The target is cellulose synthase from Methylobacterium, possibly a single domain of it.

Target sequence: MSTPDTHLMAQRPRWRLFLRVLAARLDSVLDADQRDALLRDVGADMARGAALPPVSTLDALEDEINEVLSDLGWGRASLALDEAARVLSIVHTHLPTIGSIEGRHGPWLSAVLEGLYTSWLAQQPHAAPGLVARRTARRTKDVLVLTYGKDSAMTGSPA

Starting minibinder: SLEPLKLVIVSQLDKEETKAYLRFMSRIFGEEAKRTFTRLFRQHPENFAISKKELEEVFSEPN

All structures and binding effects here are model predictions, and experiments might show something different.

## Candidate 1

The binder receives K6->N + Y21->N. K6 rests against target H126 and hydrogen-bonds to it, while Y21 bonds to the H126 backbone and lies against target A128.

In the prediction, the pair appears to compromise binding. The model cannot place this binder reliably, perhaps because asparagine is too short to reach the target loop from either position. The starting sequence remains the working design.

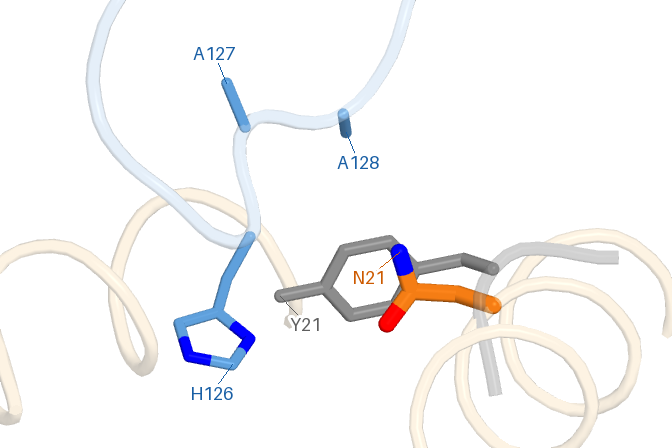
Y21->N near target H126, A127 and A128, with the old side chain gray, the new one orange and target residues blue. These views use one predicted model apiece and draw its polar contacts as dashes; the discussion ignores those that don't recur across predictions.

## Candidate 2

Next is L2->V + L5->I + I9->V + M25->L. L2 lies against target S56 and T57, and L5 grazes target L58, L81 and L88. I9 meets target L131, and M25 meets target H126.

When these substitutions are modeled, the complex is destabilized. No dependable binding arrangement emerges. All four stay hydrophobic, so side-chain length and shape probably matter.

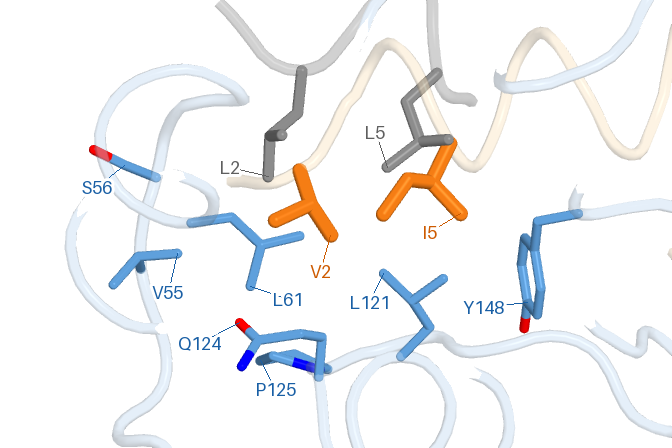
L2->V + L5->I with target residues including V55, S56, L61 and L121.

## Candidate 3

This candidate carries Q12->N + M25->Q. Q12 hydrogen-bonds to the backbone of target R86 and contacts target L131 and G149. M25 rests on target H126.

The pair is evaluated for its effect on binding, and the predicted call is strongly favorable. N12 keeps L131 and G149 and adds contact with target K150, including a hydrogen bond to its backbone. Q25 bonds to the backbone of target P125. Binder L2 and L5 gain target H126 and L88 respectively, while V8 loses target L81.

Amides suit exposed backbone, and the bond from Q25 is one methionine could not supply, which may explain the gain. Both substitutions enter the working design.

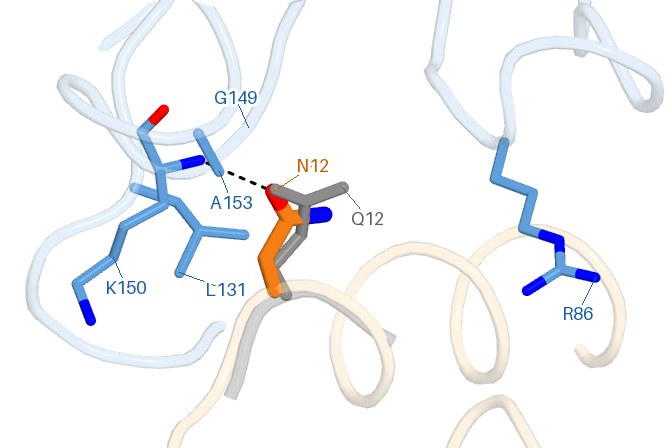
Q12->N among target R86, L131, G149 and K150.

## Candidate 4

The substitutions are P4->E + Q25->W. P4 sits against target L81, and Q25 hydrogen-bonds to the target P125 backbone.

The model estimates that they sharply diminish binding, and it finds no trustworthy placement. Glutamate would put a charge beside a leucine, and tryptophan would replace a slim amide with a bulky ring. Either could be responsible.

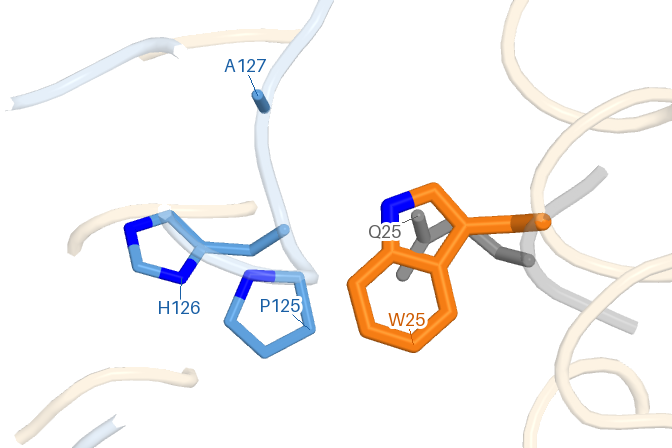
Q25->W beside target P125, H126 and A127.

## Candidate 5

Here the binder takes K6->Y + V8->Y + I9->V + Q25->W. K6 now only brushes target H126, V8 contacts target R86 and V87, I9 contacts target H126 and L131, and Q25 bonds to target P125.

Carrying these, the binder is predicted to interact far more weakly than the working design. Its position on the target is unresolved. Three new aromatic rings may crowd the interface, while valine offers L131 less surface.

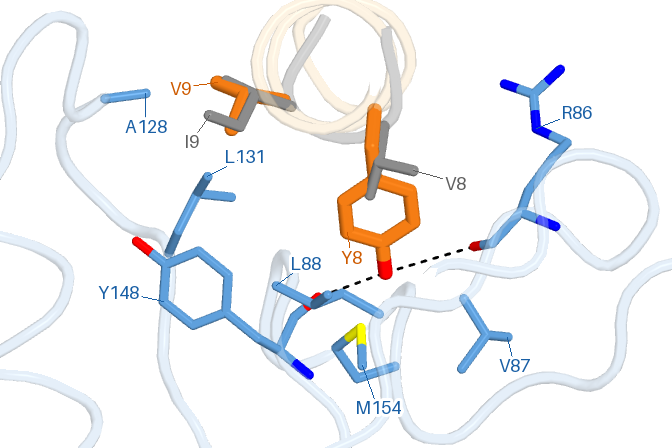
V8->Y + I9->V with target residues including R86, V87, L88 and L131.

## Candidate 6

The set is L5->F + I9->E + E17->R + F24->E. L5 contacts target L81, L88 and H126, and I9 contacts target H126 and L131. E17 forms a salt bridge with target K150, and F24 skims target P125.

The computed result suggests that binding is severely compromised, with no credible complex. Plausible causes include a carboxylate against hydrophobic L131 and an arginine facing the like charge of K150.

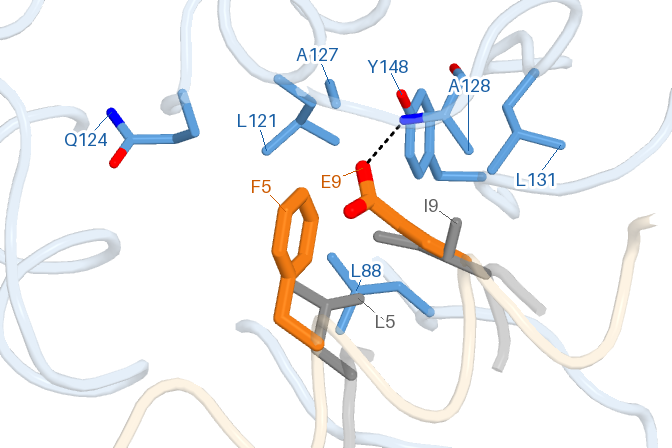
L5->F + I9->E with target residues including L88, L121, L131 and Y148.

## Candidate 7

This one combines K6->L + F24->T. K6 has only marginal contact with target H126, as does F24 with target P125.

When the pair is modeled, the complex is stabilized. L6 settles against H126, T24 makes no lasting contact, and binder V8 regains target L81. Leucine may cover the histidine ring better than a flexible lysine, though its share of the gain is not isolated. Both substitutions are carried forward.

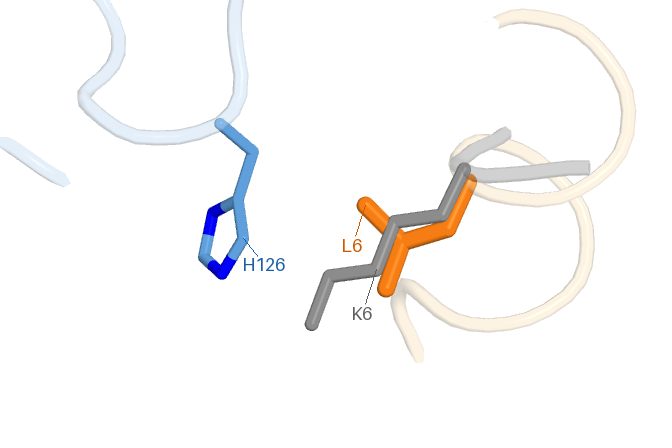
K6->L next to target H126.

## Candidate 8

The binder gets K19->I + R35->K, in its second and third helices. Neither original residue has a persistent contact with the target.

The predicted call on binding is neutral. The replacements also stay clear of the target, which probably explains the tolerance, although binder Q25 picks up contact with target H126. The working design is unchanged.

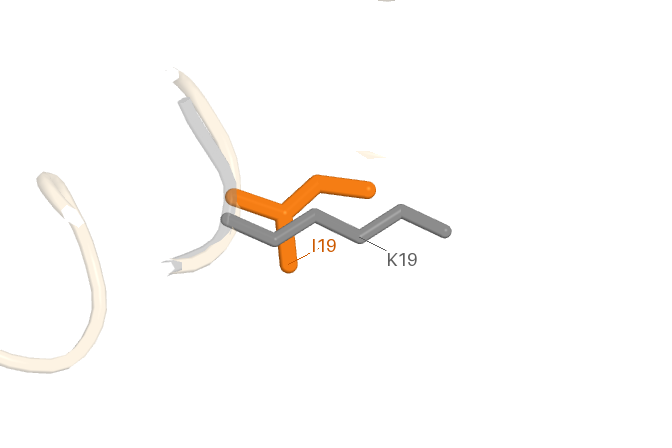
K19->I, with no target residue near enough to draw.

## Candidate 9

Next comes L6->V + Q25->L. L6 lies against target H126, and Q25 hydrogen-bonds to the target P125 backbone.

The model estimates that binding is greatly diminished. V6 no longer holds contact with the target, and L25 only grazes P125 and H126. Leucine's side chain cannot hydrogen-bond, and loosening two contacts on one loop likely accounts for the drop.

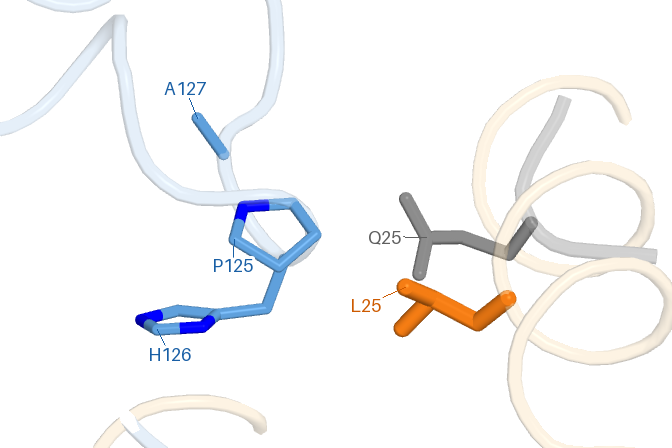
Q25->L beside target P125, H126 and A127.

## Candidate 10

The pair is N12->Q + T36->I. In the working design, N12 bonds to the backbones of target R86 and K150 and contacts target L131, G149 and K150. T36 is off the interface.

With these, the predicted interaction roughly matches that of the working design, which is retained. Q12 still bonds to both backbones, with less contact to K150, and I36 stays away from the target. Either amide seems to serve at position 12, hinting that M25->Q supplied much of candidate 3's gain.

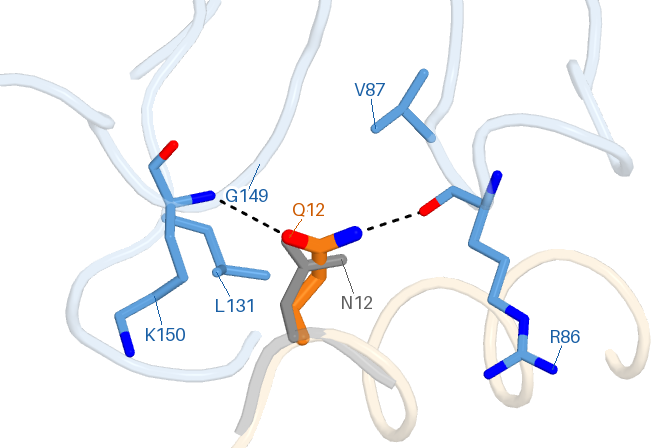
N12->Q among target R86, V87, L131, G149 and K150.

## Candidate 11

This candidate has L5->I + I28->V. L5 nestles against target L81 and L88, while I28 just reaches target P125.

In the model, the pair appears to compromise binding. I5 only skims target L61, L88 and L121, and V28 loses touch. Binder S1 and L2 gain backbone hydrogen bonds to target L58 and S56, and Q25 takes up contact with target H126 as L2 gives it up. Isoleucine branches nearer the backbone and may fit the target's leucine patch less well.

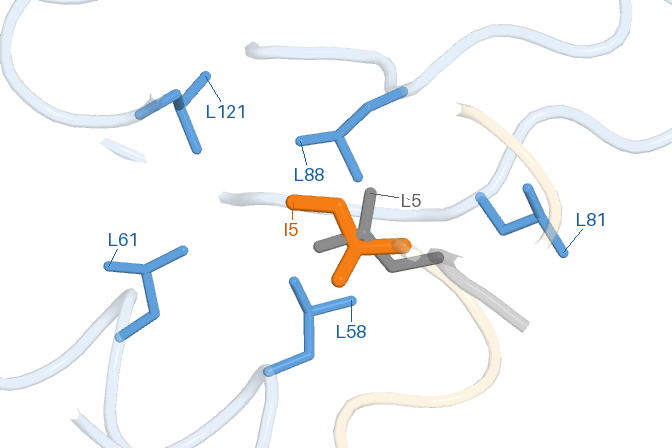
L5->I among target L58, L61, L81, L88 and L121.

## Candidate 12

The substitutions are L6->Q + N12->E + Q25->M + E32->K. L6 touches target H126, N12 bonds to target R86 and K150, Q25 bonds to target P125, and E32 has no regular partner on the target.

When they are modeled, the complex is strongly destabilized. Q6 and M25 rest on H126, as does binder Y21, and K32 stays off the target. E12 keeps L131, G149 and bonds to K150, but loses R86. Glutamate and methionine lack the amide's hydrogen-bond donor, so the missing bonds to R86 and P125 are likely contributors.

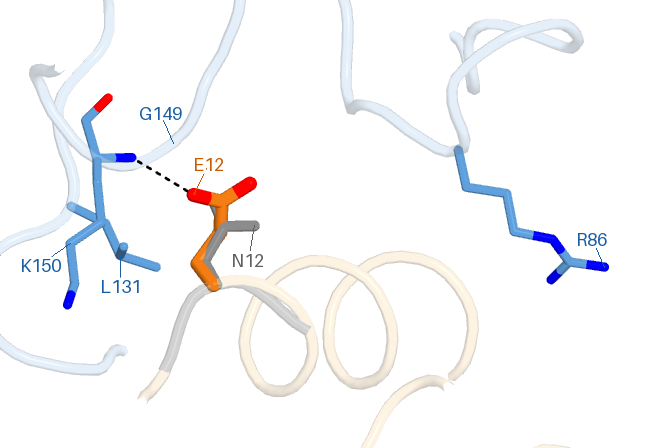
N12->E among target R86, L131, G149 and K150.

## Candidate 13

Here the change is L2->Q + I9->L. L2 contacts target S56, T57 and H126, and I9 contacts target L131.

The predicted effect on binding is unfavorable. Q2 keeps S56 and hydrogen-bonds to the backbones of target V55 and S56, but gives up T57 and H126. L9 touches L131 and target Y148, while binder L5 loses target L88. The added bonds may not repay the lost nonpolar contact.

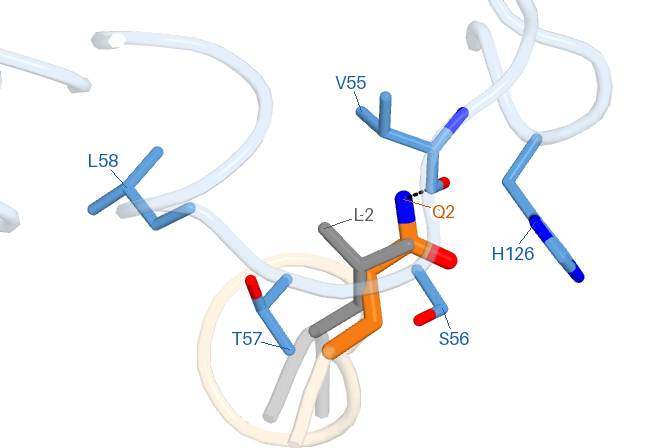
L2->Q near target V55, S56, T57, L58 and H126.

## Candidate 14

The binder carries L2->Q + Y21->K. L2 lies against target S56, T57 and H126, while Y21 bonds to the H126 backbone and covers target A128.

The model estimates a steep loss of binding and cannot settle on a placement. The drop exceeds that of candidate 13, which shares L2->Q, so suspicion falls on Y21->K. Lysine lacks the rigid ring that both supplies surface and positions a hydroxyl.

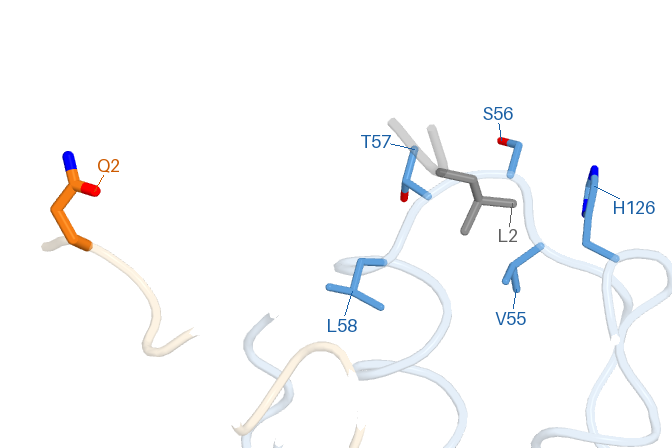
L2->Q, overlaid on the working design's pose, near target V55, S56, T57, L58 and H126.

## Candidate 15

Next is V8->W + Y21->T. V8 fits against target L81, R86 and V87, and Y21 engages target H126 and A128.

The resulting interaction is predicted to be much weaker than the working design's, and its geometry is uncertain. Tryptophan may be too large for the space valine occupies, and threonine's hydroxyl probably falls short of where tyrosine's reaches.

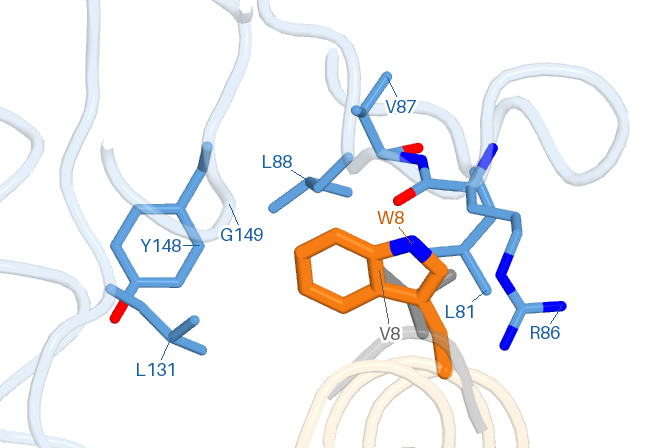
V8->W with target residues including L81, R86, V87 and L88.

## Candidate 16

This candidate pairs L5->I + F29->M. L5 contacts target L81 and L88, and F29 rests on target P125 and H126.

As predicted here, the pair appears to compromise binding badly. I5 retains only a glancing touch on L88, and M29 makes no consistent contact. As in candidate 11, isoleucine seems a poor fit at position 5, and losing the contacts at 29 may compound that.

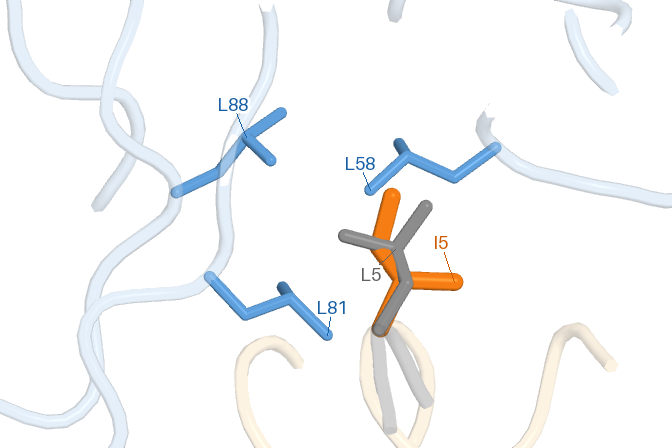
L5->I near target L58, L81 and L88.

## Candidate 17

The substitutions are N12->V + Q25->N. N12 bonds to the backbones of target R86 and K150 and touches target L131 and G149. Q25 bonds to target P125.

When the pair is modeled, the complex is greatly destabilized. V12 keeps only L131 and a bond from its own backbone to K150, while N25 merely brushes target H126. Valine has no polar side-chain group, and asparagine is probably too short to bridge the gap from position 25.

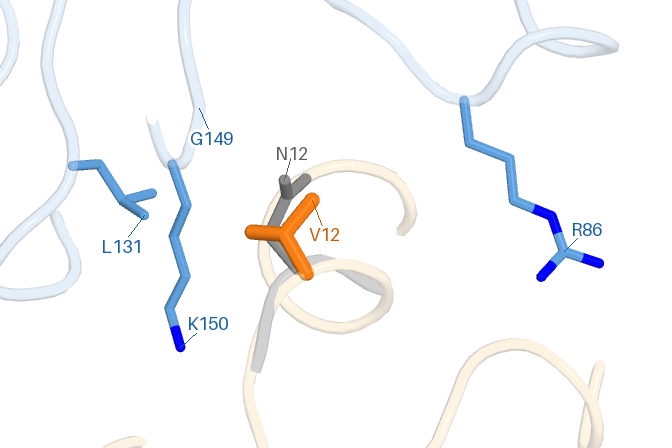
N12->V among target R86, L131, G149 and K150.

## Candidate 18

The binder takes L6->T + F29->M + R35->K + E46->S. L6 contacts target H126, and F29 contacts target P125 and H126. R35 is off the interface, and E46 grazes target R86.

The predicted call on binding is favorable. T6 and M29 both lie against H126, while K35 and S46 stay off the target. Binder L2 trades H126 for target V55 and a backbone bond with target S56. V8 gains target E83, P4 loses target L81, and Q25 now hydrogen-bonds to H126 instead of P125.

The contacts do not single out a cause, but F29->M is evidently tolerable in this setting. All four substitutions are kept.

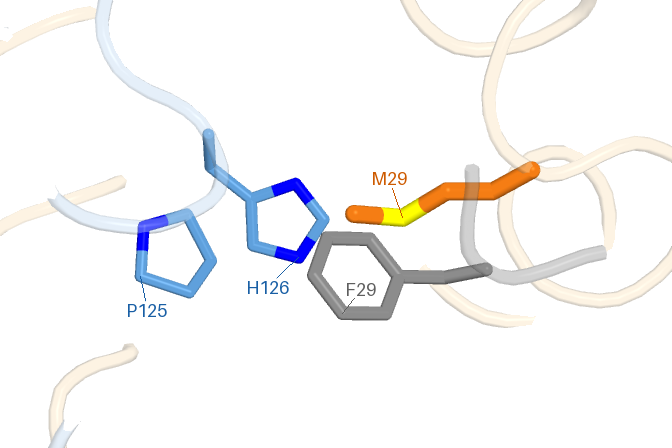
F29->M beside target P125 and H126.

## Final design

Candidate 18 is the best overall, with a confidently modeled interface and predicted binding far better than the start. Its net changes are K6->T + Q12->N + F24->T + M25->Q + F29->M + R35->K + E46->S.

Final sequence: SLEPLTLVIVSNLDKEETKAYLRTQSRIMGEEAKKTFTRLFRQHPSNFAISKKELEEVFSEPN

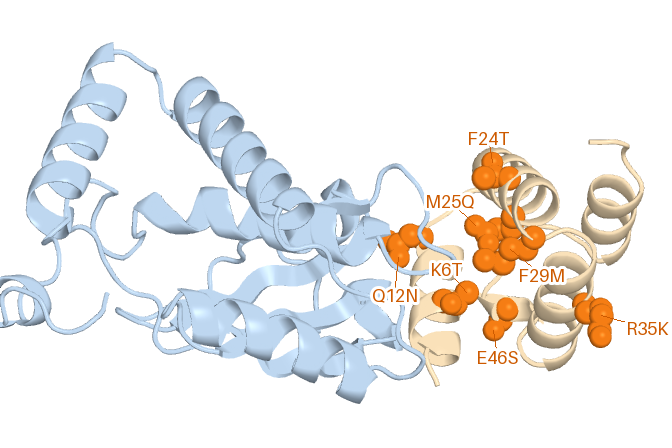
The final complex, with the target pale blue, the binder pale orange and side chains that differ from the start as orange spheres.

## What the target wants

Because substitutions came in groups, each preference is an inference. Along the binder's first helix, the predictions favor medium or small hydrophobic side chains: L2 against target V55 to T57, L5 against target L81 and L88, V8 against target L81, E83, R86 and V87, and I9 against target A128 and L131. Position 12 favors an amide, N or Q, for the backbones of target R86 and K150, and acidic E17 complements the K150 charge.

Target H126 and its loop form the other anchor. The predictions favor Y21 for its ring and hydroxyl, and Q25 for an amide with enough reach. T or L at binder position 6 and M or F at 29 can flank the histidine, as does binder F37. Positions 19, 35 and 36 lie off the interface and seem tolerant.

The predictions argue against large aromatics at binder positions 5, 8 and 25, isoleucine at 5, acids at 9 and 12, and charge reversal at 17. Every candidate that replaces L2, I9, Y21 or an installed Q25 also has weaker predicted binding, so these are best left in place.